The surface this antibody Fv covers is mostly strand, with a few loop residues, and it mixes hydrophobic side chains with charged ones. It belongs to a bacterial antitoxin of the MqsA family, from a type II toxin-antitoxin system. All structures and binding outcomes here are computed, and none is measured.

Target: MKCAICHNGYTKAGKTSIILERGQATVIIKHIPANICENCGEEYVSSEVNLEILQRAENAFSRGIMLELLDFAA

Starting design: VH: QITLKESGPTLVKPTQTLTLTCTFSGFSLTSIRLELSWIRQPPGKALEWLASIDVINGQTYNPSLKSRLTVTKDTSKNQVVLTMTNMDPVDTATYYCARDDGRGFDYWGQGTLVTVSS VL: DIQMTQSPSSLSTSVGDRVTITCRASQDIQIFVAWYQQKPGKAPKLLIYDADSLESGVASRFSGSGSGTDFTFTISSLQPEDVATYFCQQDYDLNITFGQGTKLEIK

Predicted starting complex, target first:
Amino acid sequence: MKCAICHNGYTKAGKTSIILERGQATVIIKHIPANICENCGEEYVSSEVNLEILQRAENAFSRGIMLELLDFAA
Amino acid sequence: QITLKESGPTLVKPTQTLTLTCTFSGFSLTSIRLELSWIRQPPGKALEWLASIDVINGQTYNPSLKSRLTVTKDTSKNQVVLTMTNMDPVDTATYYCARDDGRGFDYWGQGTLVTVSS
Amino acid sequence: DIQMTQSPSSLSTSVGDRVTITCRASQDIQIFVAWYQQKPGKAPKLLIYDADSLESGVASRFSGSGSGTDFTFTISSLQPEDVATYFCQQDYDLNITFGQGTKLEIK
């Protein structure tokens, strides 16, 4: 699809990572399916994937660990 | 110009600990998508990924070797360090440092052959 | 872990021929396959990422296709400098794994 941010490139299927913070706790989620603009690098995540991210992040934050790394593909 | 170079001992005795340093230049770890990884290749055999580290010290390890591996970085020196304990002759391999930009290993060091022998 | 099985293990063919190498994943890995070329004594070189995307500076005779579990790497017209071992790699999960390699030679 055409990039909604730069209006100059098209997106291509790829992967991304996200860092989520709550207080002093950090959750890193890697290997998230995303569409990435080939021109500006803007990353687009589907609503389904975003909901999964939030669920996994909430589960990780509830464990109270200061730093946790998660594999989205797991 | 992006470069990576592995350094460390080329001969290690069984049971000793191997420490390898990757020194990189031409880029900085400024994005969470960028990782530096250690990958080894026994002579004539397949590549085996060992460990990776990212900008905020997110570390990942090959599960079959995790108890023997530690990856760390020193951002001020542009270095990533691999430590592998209890070396055995089957660990004889060329050890590579490589950059992953989220799409694949786009830059590799030349590799360093580490021989584990009595 | 996700196993990547390449076929064939070796291949001998002529300059100008079309070369096809396949890689099968032990589970659905979507499009997250990369292909590498490795010449003797050298580090691997990334050719293809995300199944079909050509890395910058790589010749257009190299291509990839596939999704799910079955992936194909193709050289449209073999050149003498393409003699090498070729590897697939999955980048679907954090436990990165490689195929065993396909050795390509010229008759």

Numbering runs sequentially along each chain and follows no antibody scheme. Each round tests a swap on the incumbent, the best design so far.

## Round 1: light-chain F32M

Q: Light-chain F32, in CDR-L1, rests against target G14 and K15. Does the antibody bind better with F32M?

A: No, predicted binding is worse, and the starting design stays. The variant has no reliable pose, so we can only suspect that flexible methionine replaces the flat ring poorly.

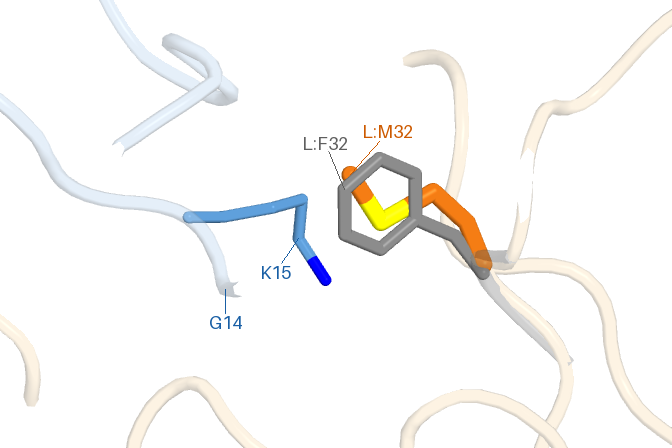
Light-chain F32M, overlaid on the earlier pose, shows the old side chain in gray, the new in orange, and target G14 and K15 in blue. Each close-up shows one of several predicted models, with close polar atoms joined by dashes; a bond that most other predictions lack is treated as absent in the text.

## Round 2: light-chain D93K

Q: Light-chain D93, in CDR-L3, sits near another acid, target D71. Is D93K an upgrade?

A: Yes, a large predicted upgrade, and it becomes the incumbent. The lysine lies against target A73. No salt bridge appears, so the gain probably reflects relief from charge repulsion, along with the new packing.

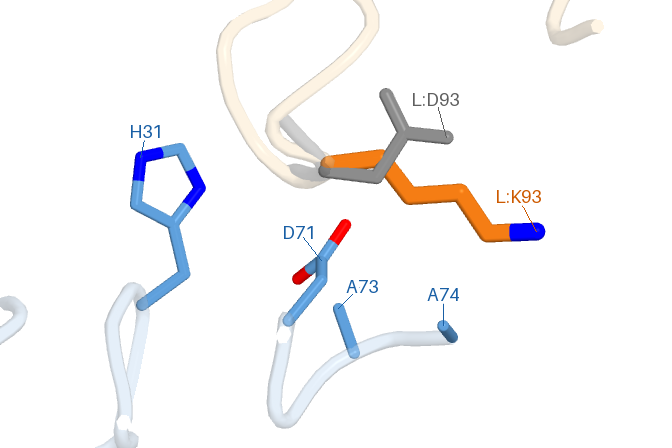
Light-chain D93K is shown with target H31, D71, A73 and A74.

## Round 3: heavy-chain I56L

Q: Heavy-chain I56, in CDR-H2, meets the hydrophobic target pair I19 and I28. How does the I56L variant bind compared with the incumbent?

A: It is predicted to bind more tightly, and the swap is kept. Leucine touches the same pair, so the contacts do not explain the gain.

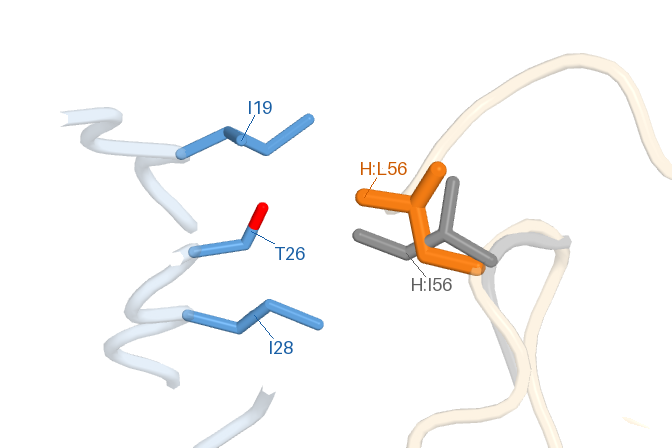
Heavy-chain I56L appears beside target I19, T26 and I28.

## Round 4: light-chain F32Y

Q: Light-chain F32Y adds a hydroxyl to the ring covering target G14 and K15. Does it reduce affinity?

A: Yes, predicted affinity falls sharply, and phenylalanine stays. Tyrosine keeps both contacts and hydrogen-bonds to the target G14 backbone, while heavy-chain I32 loses touch with target K30. Accommodating the hydroxyl may cost more than its bond returns.

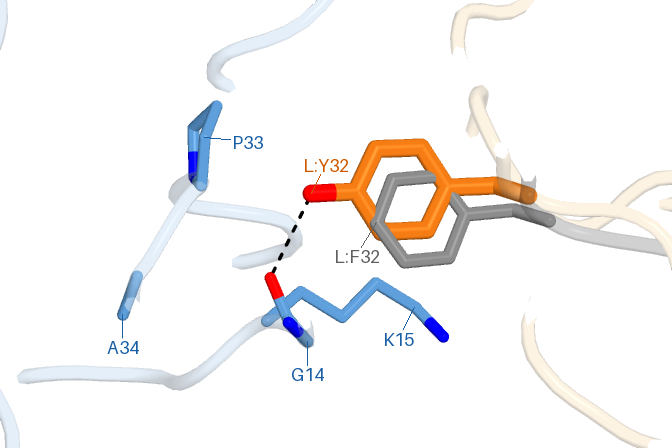
Light-chain F32Y is drawn with target G14, K15, P33 and A34.

## Round 5: light-chain D91E

Q: Light-chain D91, in CDR-L3, makes backbone hydrogen bonds to target K15 and H31 and a salt bridge with that lysine. How would D91E change engagement?

A: Modelled engagement is essentially unchanged, so the incumbent stands. Glutamate keeps the backbone bonds but loses the salt bridge, which suggests that the bridge is dispensable, at least while a negative charge remains nearby.

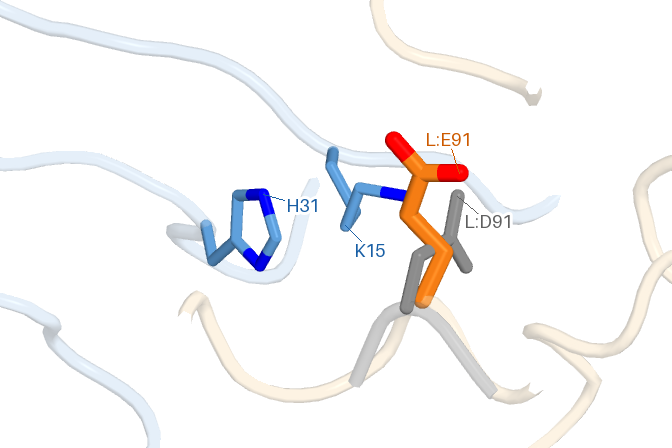
Light-chain D91E appears with target K15 and H31.

## Round 6: heavy-chain G102L

Q: Heavy-chain G102, in CDR-H3, only grazes target K15. How does G102L alter recognition?

A: Predicted recognition improves, and leucine is carried forward. It settles against target K15 and T16 and makes a backbone hydrogen bond to the lysine. Filling space that glycine leaves empty seems to outweigh a lost contact between heavy-chain I32 and target K30.

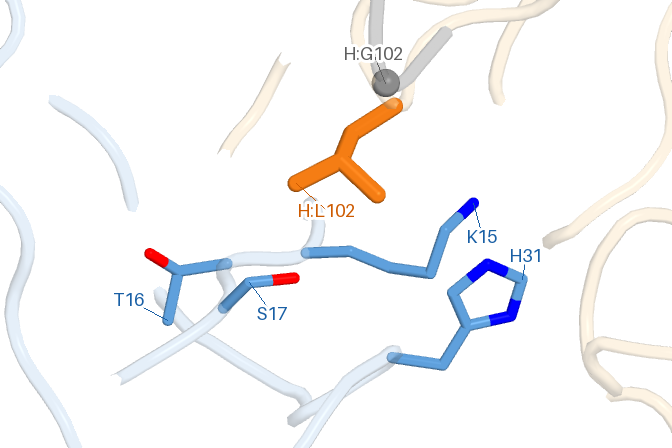
Heavy-chain G102L is shown among target K15, T16, S17 and H31.

## Round 7: heavy-chain L102F

Q: Heavy-chain L102 now covers target K15 and T16. Does the antibody bind better with L102F?

A: No, computed binding is worse, and leucine stays. Phenylalanine keeps the packing and backbone bond at target K15 but trades target T16 for S17 and H31. The larger, rigid ring may fit less snugly despite reaching further.

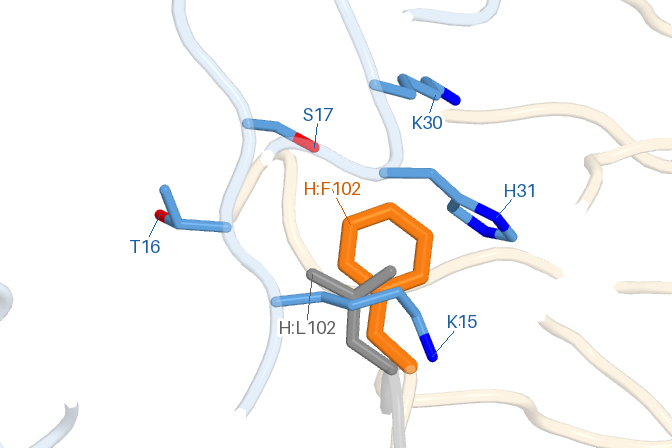
Heavy-chain L102F is drawn with target K15, T16, S17, K30 and H31.

## Round 8: light-chain S53D

Q: Light-chain S53, in CDR-L2, hydrogen-bonds to target K12. Is S53D an upgrade?

A: No, the prediction is more of a sidegrade, so serine remains. Aspartate lies against target K12 and forms a salt bridge, but light-chain D52 loses its own bridge to that lysine. One acid apparently just takes over from the other.

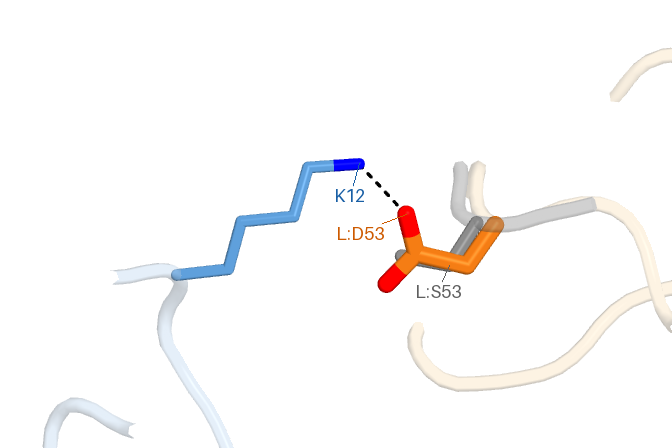
Light-chain S53D appears beside target K12.

## Round 9: light-chain Y92N

Q: Light-chain Y92, in CDR-L3, leans on target A73 and makes a backbone hydrogen bond to target H31. How does the Y92N variant compare with the incumbent?

A: It is predicted to bind far more weakly and is dropped. The backbone bond survives, but the contact with target A73 goes, as does that between heavy-chain T60 and target L69. The ring may help hold the target's C-terminal stretch in place.

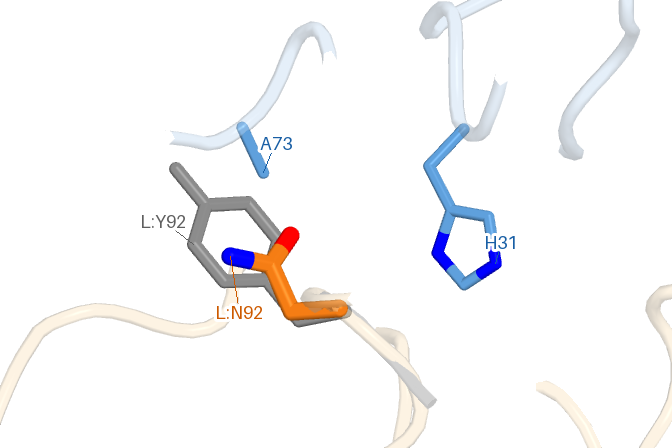
Light-chain Y92N is shown with target H31 and A73.

## Round 10: light-chain F32T

Q: Light-chain F32T puts a small polar side chain where the ring meets target G14 and K15. Does it reduce affinity?

A: Yes, expected affinity drops steeply, and the incumbent holds. The pose is too uncertain for contacts to be read. With methionine and tyrosine also losing, this spot seems to prefer a flat, wholly nonpolar ring.

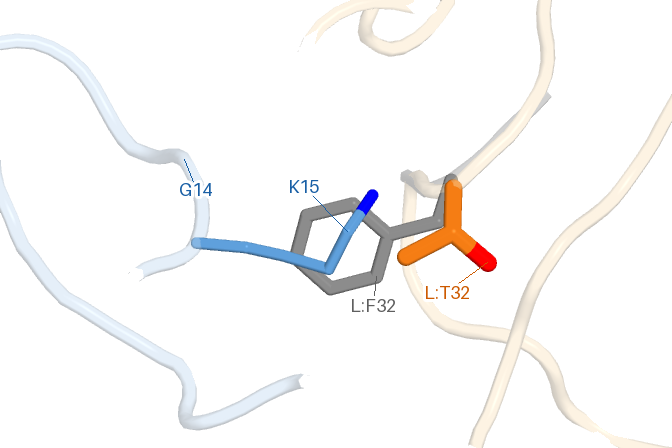
Light-chain F32T is overlaid on the earlier pose beside target G14 and K15.

## Round 11: light-chain D91Y

Q: Light-chain D91 still pairs its charge with target K15 and makes backbone bonds to target K15 and H31. How would D91Y change engagement?

A: It greatly weakens modelled engagement, so aspartate stays. Tyrosine keeps the backbone bonds without the salt bridge. Target K15 also loses its backbone bond from heavy-chain L102 and gains one from light-chain Y92. Since glutamate loses the bridge harmlessly, the likelier cause is the ring's bulk or the missing charge.

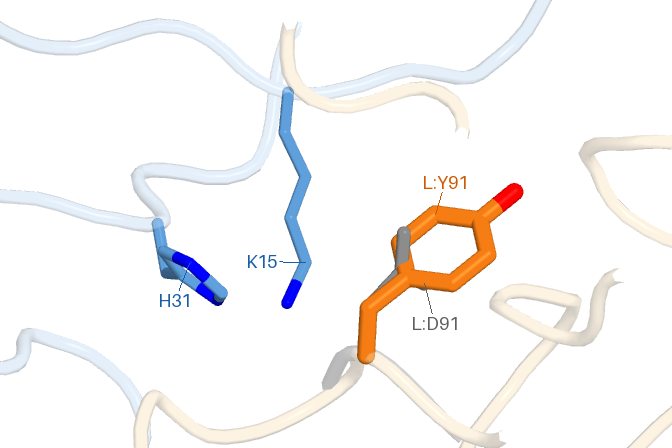
Light-chain D91Y is drawn with target K15 and H31.

## Round 12: heavy-chain T60M

Q: Heavy-chain T60, in CDR-H2, touches target L69. How does T60M alter recognition?

A: Predicted recognition is about the same, and threonine remains. Methionine keeps the contact and also reaches target K30, a gain perhaps offset by the cost of ordering a flexible side chain.

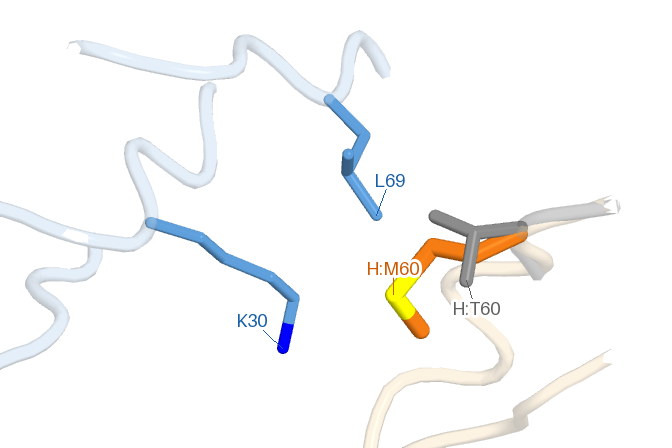
Heavy-chain T60M appears with target K30 and L69.

## Round 13: heavy-chain T60V

Q: Heavy-chain T60V replaces a hydroxyl with a methyl on the residue touching target L69. Does the antibody bind better?

A: No, computed binding is about the same, and the incumbent stands. Valine meets the same leucine, suggesting that the hydroxyl matters little here.

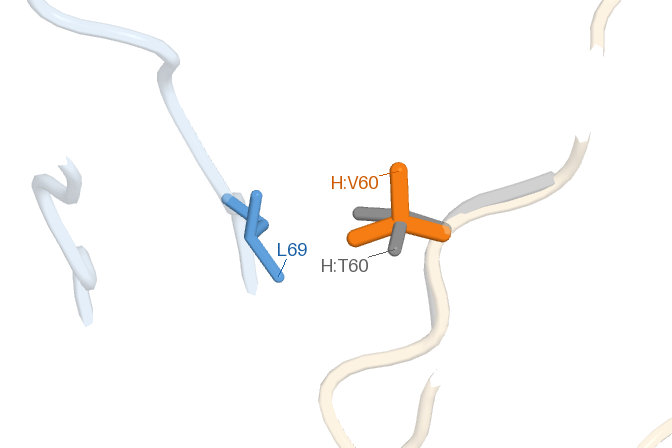
Heavy-chain T60V is shown beside target L69.

## Round 14: heavy-chain R33F

Q: Heavy-chain R33, in CDR-H1, forms a salt bridge with target E43 and a hydrogen bond to the target K15 backbone. Is R33F an upgrade?

A: No, it is a large predicted downgrade, and arginine stays. Phenylalanine merely rests on target S17. With neither a charge nor a side-chain donor, it loses both polar links, which probably explains the fall.

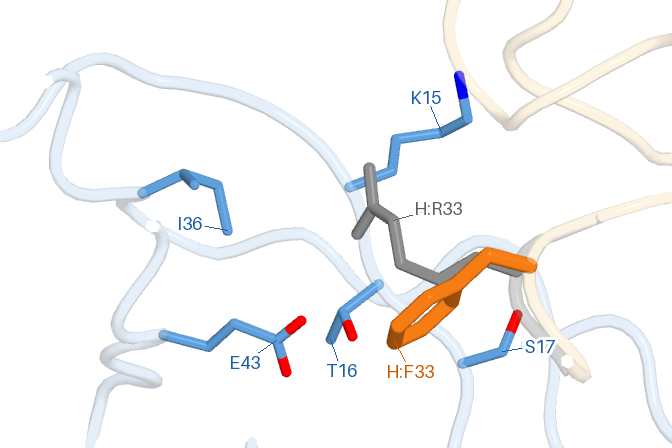
Heavy-chain R33F is drawn among target K15, T16, S17, I36 and E43.

## Round 15: light-chain Q30D

Q: Light-chain Q30, in CDR-L1, just brushes target P33. How does the Q30D variant bind compared with the incumbent?

A: It is expected to bind much as the incumbent does, and is not kept. Aspartate makes no lasting contact with the target, so this position likely contributes little.

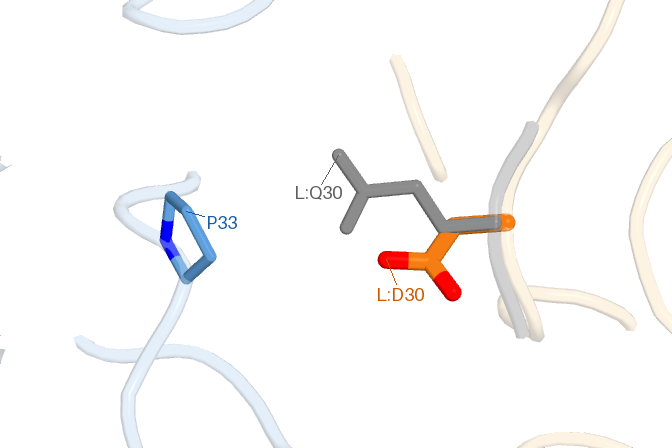
Light-chain Q30D appears with target P33.

## Round 16: heavy-chain L56I

Q: Heavy-chain L56 lies on target I19 and I28. Does restoring isoleucine with L56I reduce affinity?

A: No, predicted affinity seems steady, and leucine keeps its place. The contacts are the same. Round 3 favors leucine, but that edge does not reappear in this later design, so it deserves some doubt.

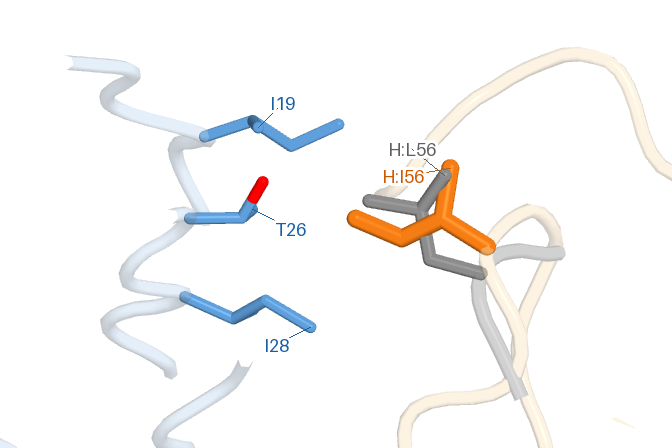
Heavy-chain L56I is shown with target I19, T26 and I28.

## Round 17: heavy-chain L56M

Q: Heavy-chain L56M puts an unbranched side chain where leucine meets target I19 and I28. How would it change engagement?

A: It leaves modelled engagement about the same, and the incumbent holds. Methionine covers both isoleucines too, so this patch seems to accept several hydrophobic shapes of similar size.

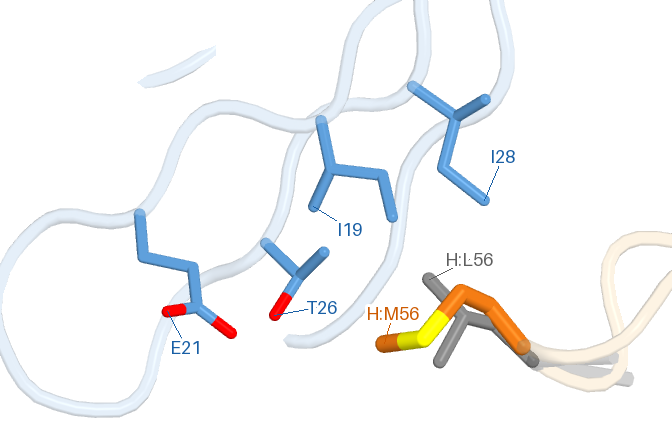
Heavy-chain L56M is drawn with target I19, E21, T26 and I28.

## Round 18: light-chain L94V

Q: Light-chain L94, in CDR-L3, nestles against target K30, H31 and D71, with a backbone hydrogen bond to that aspartate. How does L94V alter recognition?

A: Predicted recognition hardly changes, and leucine stays. Valine loses target K30 but keeps the rest, while light-chain K93 gains a backbone bond to target H31. The loss and gain may cancel.

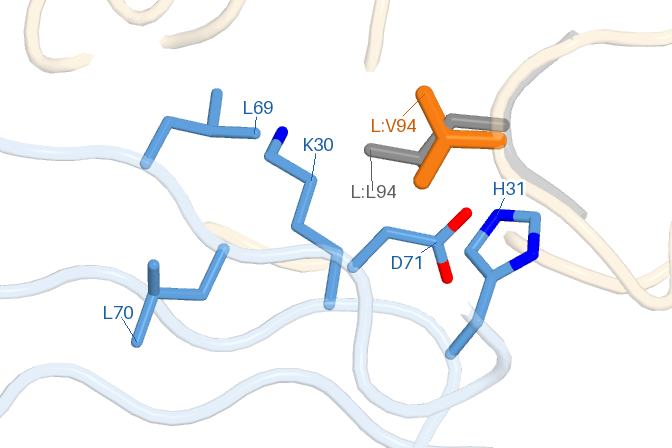
Light-chain L94V appears among target K30, H31, L69, L70 and D71.

## The resulting design

The best design carries light-chain D93K and heavy-chain I56L/G102L. It is predicted to bind far better than the start, and its interface is modelled with confidence.

Final design: VH: QITLKESGPTLVKPTQTLTLTCTFSGFSLTSIRLELSWIRQPPGKALEWLASIDVLNGQTYNPSLKSRLTVTKDTSKNQVVLTMTNMDPVDTATYYCARDDLRGFDYWGQGTLVTVSS VL: DIQMTQSPSSLSTSVGDRVTITCRASQDIQIFVAWYQQKPGKAPKLLIYDADSLESGVASRFSGSGSGTDFTFTISSLQPEDVATYFCQQDYKLNITFGQGTKLEIK

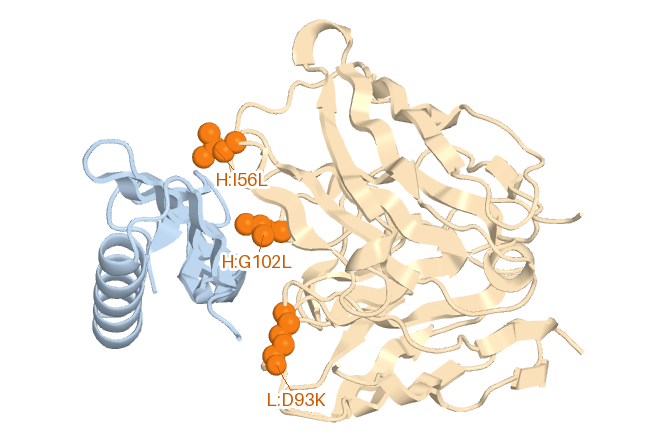
The whole complex shows the target in pale blue and the binder in pale orange, with side chains that differ from the start as orange spheres.

## What this target wants

Around target G14 to T16, the predictions favor closely fitted nonpolar side chains: phenylalanine at light-chain 32 and leucine at heavy-chain 102. Beside these they favor an acid at light-chain 91, near target K15, and arginine at heavy-chain 33 to reach target E43. At the target's C-terminal end, they prefer tyrosine at light-chain 92 and lysine at light-chain 93, both against target A73.

Other positions look more forgiving. Heavy-chain 56 takes leucine, isoleucine or methionine over target I19 and I28, and the swaps tried at heavy-chain 60 and light-chain 30, 53 and 94 make little predicted difference. Heavy-chain I32 shares that hydrophobic patch, and heavy-chain E35 and D54 form salt bridges with target K30, but no round tests them.

The predictions argue against aspartate at light-chain 93 near target D71, against methionine, threonine or even tyrosine at light-chain 32, and against trading the ring at light-chain 92 for asparagine. They also disfavor the aromatic swaps at light-chain 91 and heavy-chain 33 and 102. On this surface, an added contact alone is a poor guide, and suitable shape and charge appear to matter more.